The target is CopC, a copper-binding protein from the bacterium Pantoea that works in copper homeostasis in the periplasm; the stretch used here may be one domain of it.

Target sequence: MFYKMKMALTAATVVAGLLCSQQAMAHAHLASAVPADMSSVAQSPDKLSLSFTEDLEVGFSGVKITDASGATVKEGKAELAPADKKNLIIPITTPLKAGDYQIEWHALSVDGHKTQGKYMFTVK

The site on the target mixes greasy and charged surface. Phe60, Leu108 and Val110 offer hydrophobic patches, His106 and Gly112 lie on strands, and charge comes from Glu57, Glu75, Asp111, Lys77 and Lys114. The binder is a 68-residue minibinder, and two of its helices and the loop between them face this site.

Starting binder sequence: GPPPPGSPAQDALEVAALVESFREEMARRRGEPVPDEILEEDFDEAVELYQAWLRRKALRALLRALLA

Modelled complex:
């Protein structure tokens, strides 16, 4: 008879935990980047480093790099920095020519919230 | 052996499989080679898939708690 109360209490605890998880959910925002937004660098970086405010699911996060002519630049596979699930690393496998670059990013936090944005930098 | 159900290691395996199966499905729909990442144009659908996985994970956790 009162095994149903144990089950009801257990279910209530799980539901409360789910509700608390929803209340603690946060969107991943771009906190900083290297190269930084609106910056100029003397030569092509070997990677982009995007630091976010929340842990990411790397398989669902990435960037699109566009040069000044509007052409998409092929980059390496997105990865997370060692021991930092908030730091998205984009390898640059073919050196970027001098010019302006637009970085359009998309990120999925581990809590299932998507964000996106863009920034730019220049290679001299 | 395989990681315990509901563990972070098991979750990581499931998410990796989710990413790979989604990339394969989108490539199949287009008749194209499977890309090595989820494409920008597919991002919204990919997010829905991940959110569905989160809901299934929550349901499995509830069922495990009820059956304990």
């Amino acid at each position: 008879m009162f095994y149903k109360m144990k089950m009801a209490l257990t279910a209530a605890t799980v539901v409360a935990g789910l509700l608390c998880s929803q209340q603690a959910m946060a969107h991943a925002h771009l906190a900083s980047a290297v190269p930084a937004d609106m910056s100029s660098v003397a030569q092509s970086p070997d990677k982009l480093s995007l630091s976010f405010t929340e842990d990411l699911e790397v398989g669902f996060s990435g960037v699109k790099i566009t040069d000044a002519s509007g052409a998409t630049v092929k980059e390496g596979k997105a990865e997370l920095a060692p021991a930092d699930k908030k730091n998205l690393i984009i390898p640059i496998t073919t050196p970027l020519k001098a010019g302006d670059y637009q970085i359009e990013w998309h990120a999925l936090s581990v809590d299932g919230h998507k964000t996106q944005g863009k920034y730019m930098f220049t290679v001299k | 052996g395989p990681p315990p159900p509901g563990s972070p290691a098991q979750d990581a395996l499931e998410v990796a499989a989710l990413v790979e199966s989604f990339r394969e499905e989108m490539a199949r729909r287009r008749g194209e080679p499977v890309p090595d990442e989820i494409l920008e144009e597919d991002f919204d659908e990919a997010v829905e898939l991940y959110q569905a996985w989160l809901r299934r994970k929550a349901l499995r956790a509830l069922l495990r708690a009820l059956l304990a």

At the start, the binder's Tyr50 and Phe43, both on helix 2, lie against the strands, while its Val15 and Val19 on helix 1 reach Glu57, Gly59 and Phe60. The structures here are predicted, and a computational model judges the binding changes from them; nothing is measured. Each step tries one replacement on the parent sequence, the best design so far.

Q: The binder's Glu40, on helix 2, packs against the target's His106 and hydrogen-bonds to it. What is the expected effect on binding of alanine in place of Glu40?

A: It is expected to enhance binding, so alanine joins the parent sequence. Ala40 hardly reaches His106, while the binder's Phe43 gains packing on the target's Ala107 and Leu62 loses Val14. A likely reason is that a charged side chain pays a cost for giving up water here, more than its hydrogen bond returns.

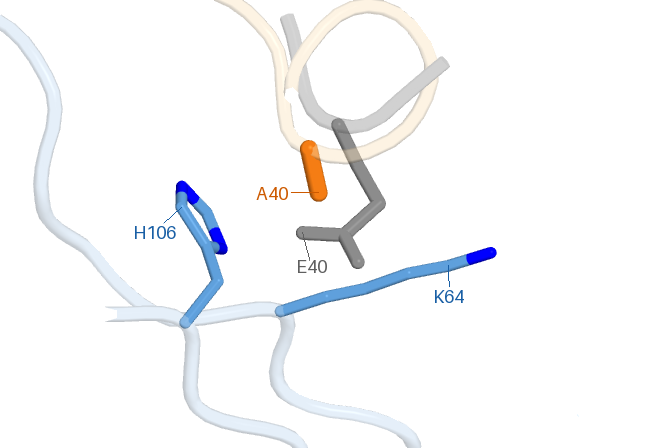
Alanine in place of Glu40, with the old side chain in gray, the new one in orange and the target's Lys64 and His106 in blue. These views use one predicted model apiece and draw its polar contacts as dashes; a bond that most other predictions lack is treated as absent in the text.

Q: The binder's Tyr50, on helix 2, packs on the target's Glu57, Phe60, Leu108, Val110 and Gly112, and hydrogen-bonds to Glu57 and to the backbone of Val110. Would glycine in place of Tyr50 improve the parent sequence against the target?

A: No, it is a large predicted setback, and the parent sequence stays. Gly50 only grazes Phe60 and Leu108, and the whole pose shifts. The probable cause is simple: glycine has no side chain to replace the ring or its hydrogen bonds.

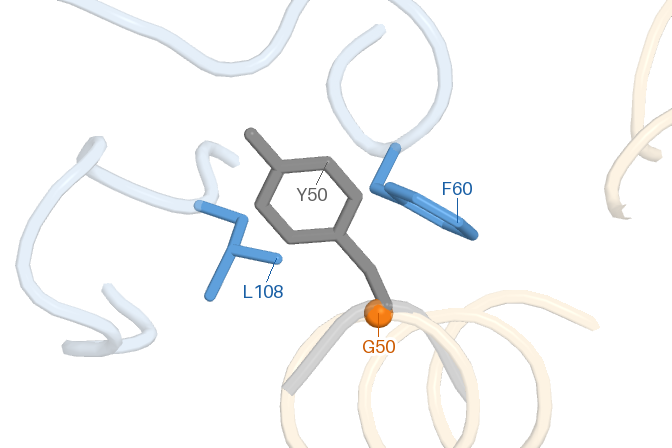
Glycine in place of Tyr50, near the target's Phe60 and Leu108, with the old binder laid onto the new pose.

Q: The binder's Val15, on helix 1, makes only light contact with the target's Glu57 and Phe60. After putting leucine in place of Val15, is the binding to the target going down?

A: Yes, it is predicted to go down, and by a lot; the parent sequence is unchanged. Leu15 touches the same two residues just as lightly. Elsewhere, the binder's Leu62 gains Val14 and its Val19 loses Gly59. These contacts do not account for so large a drop, though the extra bulk may disturb how helix 1 sits.

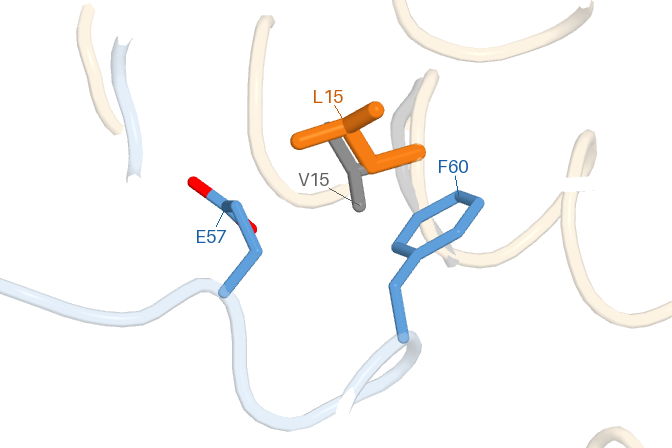
Leucine in place of Val15, beside the target's Glu57 and Phe60, with the old binder laid onto the new pose.

Q: The binder's Ala16, next along helix 1, has no lasting contact with the target. How does binding shift, if at all, with glutamate in place of Ala16?

A: It isn't predicted to shift, and the parent sequence keeps Ala16. Glu16 makes no lasting contact either, which fits a position that faces away from the target.

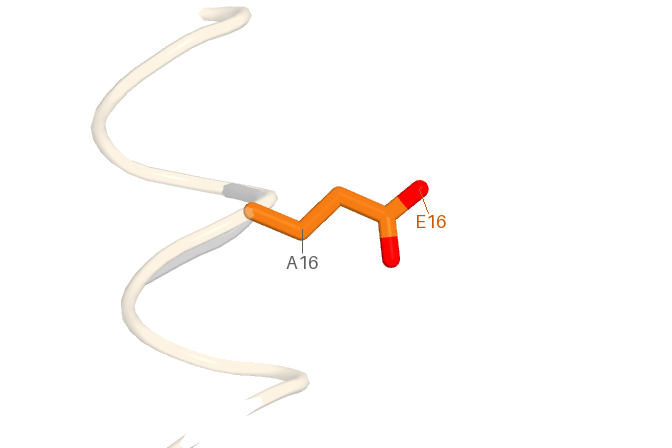
Glutamate in place of Ala16, where no target residue is close enough to be drawn, with the old binder laid onto the new pose.

Q: The binder's Phe43, on helix 2, packs on the target's His106, Ala107 and Lys114. What is the expected effect on binding of tyrosine in place of Phe43?

A: It is expected to diminish binding strongly, so Phe43 stays. Tyr43 packs on Phe60, His106 and Lys114 and hydrogen-bonds to the backbone of Ala107. Even with that new bond the prediction falls, perhaps because the added hydroxyl has to give up water in a mostly greasy pocket.

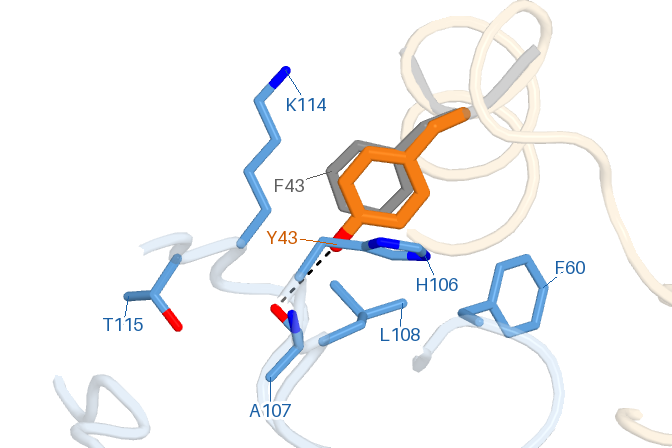
Tyrosine in place of Phe43, among the target's Phe60, His106, Ala107, Leu108, Lys114 and Thr115, with the old binder laid onto the new pose.

Q: The binder's Leu54, further along helix 2, packs on the target's Asp111. Would arginine in place of Leu54 improve the parent sequence against the target?

A: No, it is predicted to be a lateral change, and Leu54 is kept. Arg54 still packs on Asp111 and adds hydrogen bonds to the backbone of Val110 and Asp111. The gain may be cancelled by the water that a charged side chain must shed to make them.

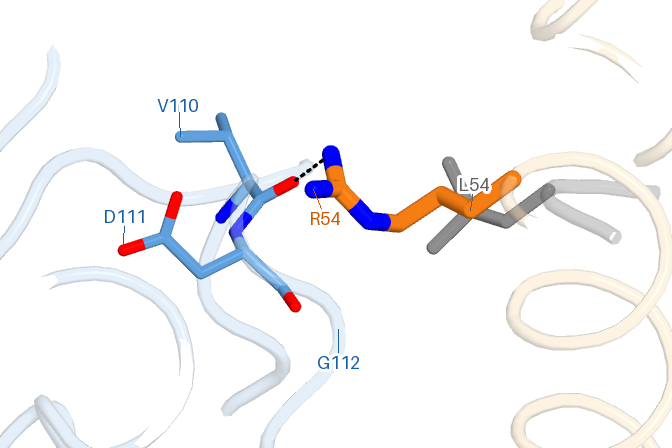
Arginine in place of Leu54, near the target's Val110, Asp111 and Gly112.

Q: Back at Phe43, which still packs on the target's His106, Ala107 and Lys114: after putting methionine there in place of Phe43, is the binding going down?

A: Yes, it is predicted to go down, and the parent sequence stays as it is. Met43 packs on Phe60, His106 and Lys114 but no longer on Ala107. Methionine is greasy but flexible and has no flat ring, which may be what this spot misses.

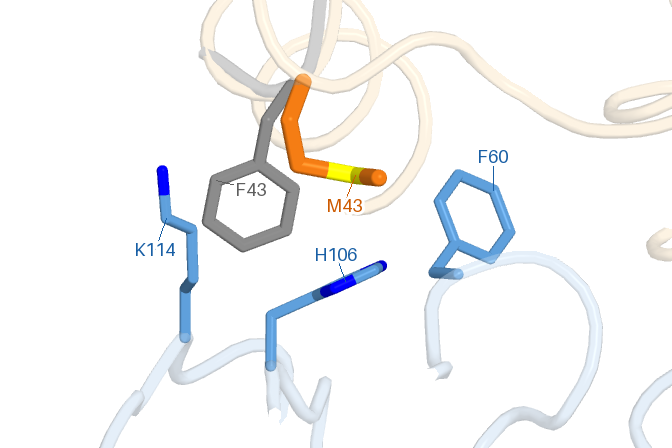
Methionine in place of Phe43, near the target's Phe60, His106 and Lys114, with the old binder laid onto the new pose.

Q: The binder's Leu39, in the loop just before helix 2, has no lasting contact with the target. How does binding shift, if at all, with glutamate in place of Leu39?

A: It is predicted to shift upward, so glutamate joins Ala40 in the parent sequence. Glu39 makes no lasting contact either, so the contacts do not explain the gain. One possibility is that a charged side chain suits a water-exposed loop better than a greasy one.

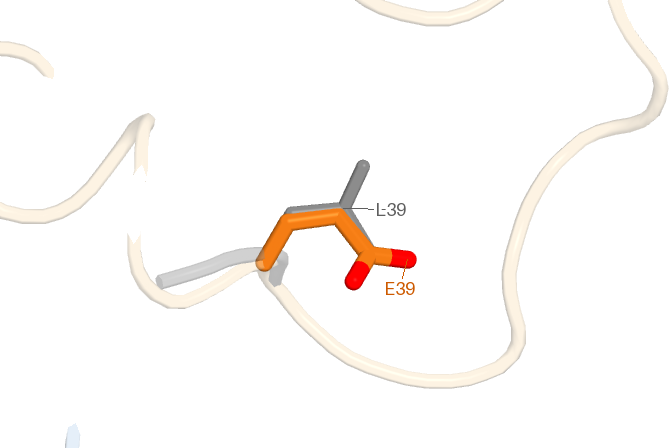
Glutamate in place of Leu39, where no target residue is close enough to be drawn, with the old binder laid onto the new pose.

Q: The binder's Leu62, late in helix 2, lightly touches the target's Val14. What is the expected effect on binding of tyrosine in place of Leu62?

A: It is expected to have no effect, and Leu62 remains. Tyr62 keeps no lasting contact with the target, so little was lost, probably because so little was there.

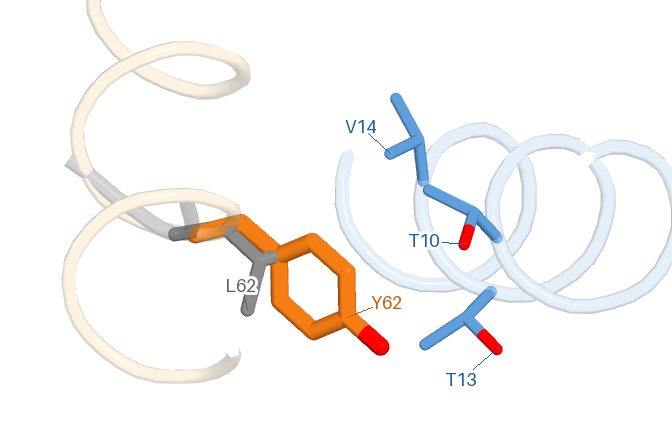
Tyrosine in place of Leu62, near the target's Thr10, Thr13 and Val14, with the old binder laid onto the new pose.

Q: The binder's Glu37, in the loop, packs on the target's Lys77 and hydrogen-bonds to the backbone of Ala78, though it also sits near the like-charged Glu75. Would tyrosine in place of Glu37 improve the parent sequence against the target?

A: No, it is a predicted setback, and Glu37 stays. Tyr37 only brushes Glu75, while the neighbouring Asp36 of the binder now packs on Lys77. Losing the hydrogen bond and a negative charge beside a lysine seems to outweigh any relief from the like charges.

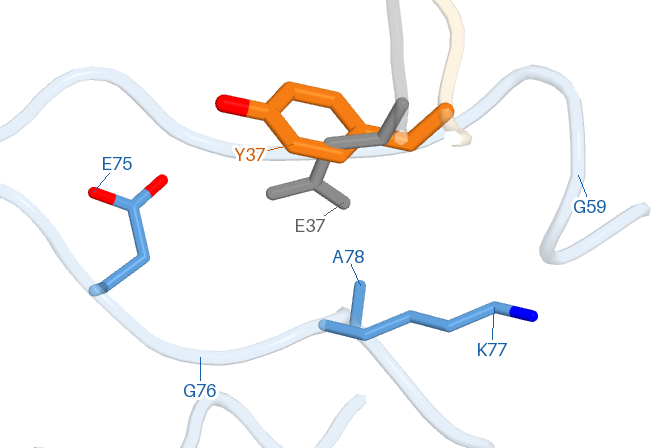
Tyrosine in place of Glu37, around the target's Gly59, Glu75, Gly76, Lys77 and Ala78.

Q: That neighbour, the binder's Asp36, has only slight contact with the target's Lys77 in the parent sequence. After putting glutamine in place of Asp36, is the binding going down?

A: No, it is predicted to stay level, and Asp36 is kept. Gln36 touches Lys77 just as slightly, so the lost charge probably had little work to do.

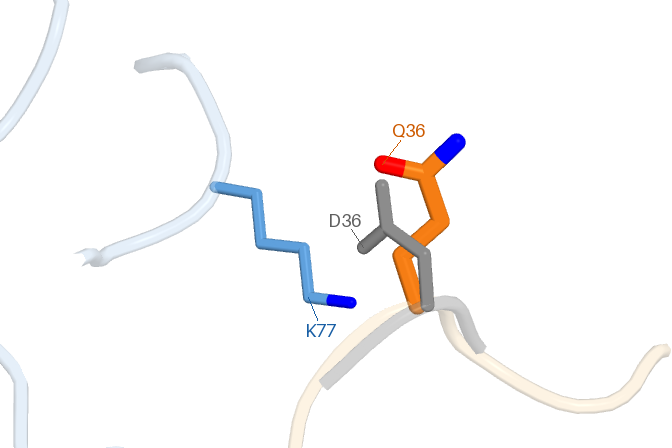
Glutamine in place of Asp36, near the target's Lys77.

Q: Phe43 in the present parent sequence packs on the target's His106, Ala107, Leu108 and Lys114. How does binding shift, if at all, with leucine in place of Phe43?

A: It is predicted to shift downward, and Phe43 stays. Leu43 packs on Phe60, His106 and Lys114 but gives up Ala107 and Leu108. A smaller side chain without a ring likely covers this patch less well.

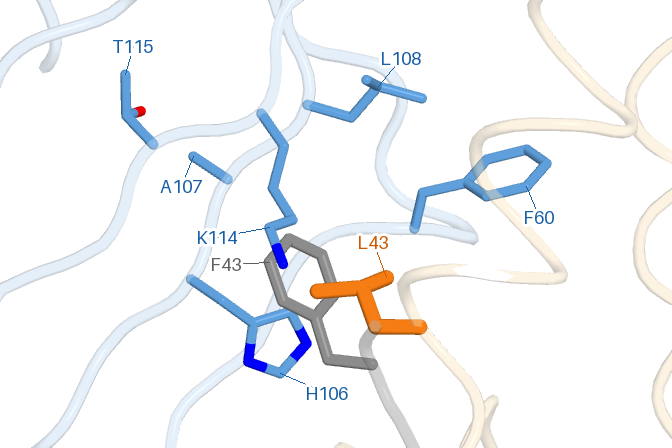
Leucine in place of Phe43, among the target's Phe60, His106, Ala107, Leu108, Lys114 and Thr115.

Q: Tyr50 still packs on the target's Glu57, Phe60, Leu108, Val110 and Gly112, with hydrogen bonds to Glu57 and the backbone of Val110. What is the expected effect on binding of arginine in place of Tyr50?

A: It is expected to diminish binding greatly, so Tyr50 remains. The model finds no placement of this variant it can trust, so no new contacts can be described. Arginine is long and charged, and probably cannot stand in for an aromatic ring against Phe60 and Leu108.

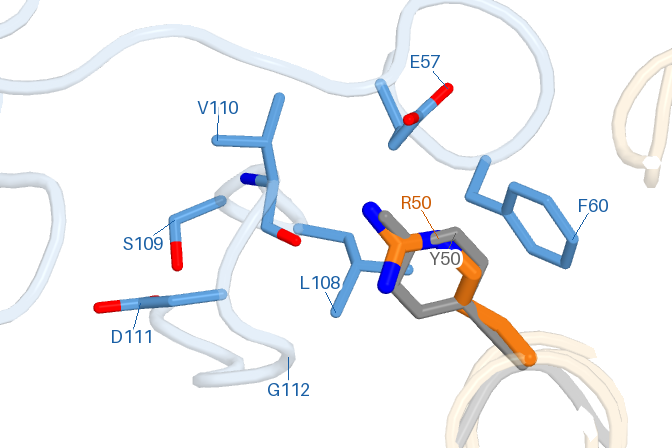
Arginine in place of Tyr50, laid onto the earlier design's pose near the target's Glu57, Phe60, Leu108, Ser109, Val110, Asp111 and Gly112.

Q: The binder's Ala46, on helix 2, packs on the target's Phe60. Would methionine in place of Ala46 improve the parent sequence against the target?

A: No, it is a large predicted setback, and Ala46 is kept. Met46 also packs on Phe60, but the binder's Ile38 loses its own contact there. The longer side chain may be crowding a place with room only for a small one.

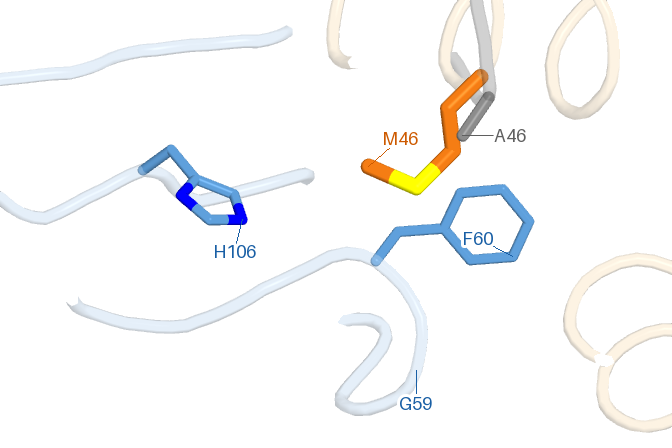
Methionine in place of Ala46, near the target's Gly59, Phe60 and His106.

Q: The binder's Val19, on helix 1, packs on the target's Gly59 and Phe60. After putting tyrosine in place of Val19, is the binding going down?

A: Yes, it is predicted to go down, and Val19 stays. Tyr19 packs on the same two residues, so the contacts do not show why. Its greater size may fit less well.

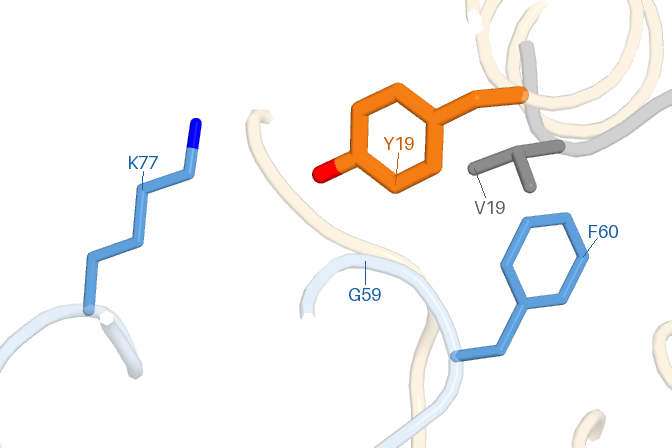
Tyrosine in place of Val19, near the target's Gly59, Phe60 and Lys77.

Q: Ala40, carried in the parent sequence since the first step, hardly reaches the target's His106. How does binding shift, if at all, with methionine in place of Ala40?

A: It is predicted to shift downward, and Ala40 is kept. Met40 packs on both Glu104 and His106, so more contact does not bring a better prediction. A long, greasy side chain may be a poor partner for the charged Glu104.

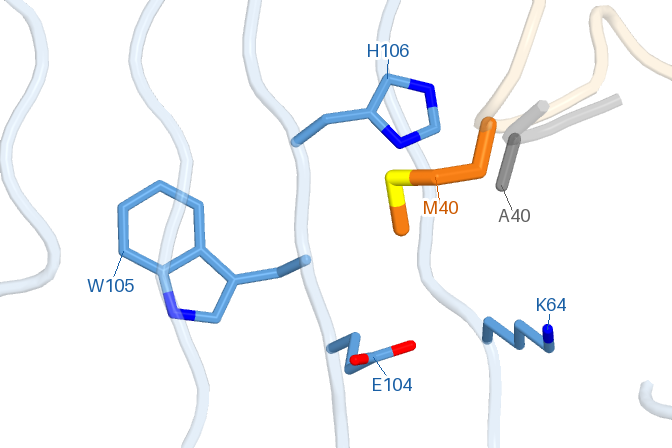
Methionine in place of Ala40, near the target's Lys64, Glu104, Trp105 and His106.

The best design overall is therefore the starting binder with two replacements, alanine in place of Glu40 and glutamate in place of Leu39. It is predicted to bind far better than the start, with a confidently modelled interface.

Final binder sequence: GPPPPGSPAQDALEVAALVESFREEMARRRGEPVPDEIEAEDFDEAVELYQAWLRRKALRALLRALLA

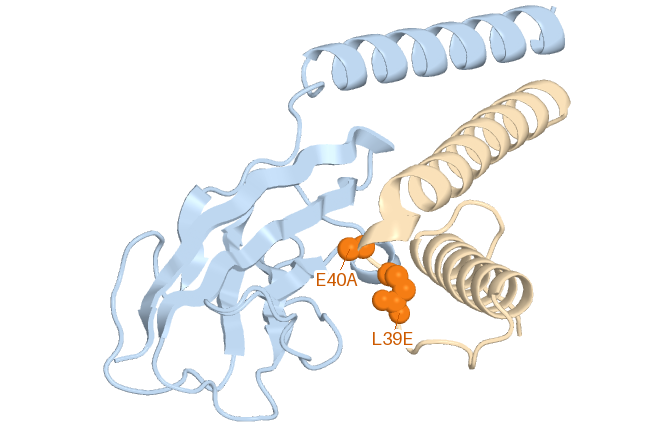
The whole final complex, with the target in pale blue, the binder in pale orange and the side chains that differ from the start as orange spheres.

What does this target want from a binder? The predictions favor an aromatic anchor on helix 2. Tyr50 should stay a tyrosine, since glycine and arginine both fall far behind. Position 43 wants phenylalanine: leucine and methionine lose ground, and tyrosine loses more, so both the ring and its greasy character seem to matter.

Around these anchors, small side chains do best. Alanine is favored at position 46 against Phe60, and at position 40 near His106, where glutamate and methionine both do worse. On helix 1, valine is favored at positions 15 and 19 over the one larger residue tried at each. In the loop, Glu37 is worth keeping near Lys77 and Ala78, at least over tyrosine, and glutamate at position 39 helps for reasons the contacts leave open.

Positions 16, 36, 54 and 62 tolerate the single replacement tried at each, so they offer some freedom. The main things to avoid are trading away the aromatic rings, adding bulk where the helices sit close to the target, and counting contacts as if each one must improve binding.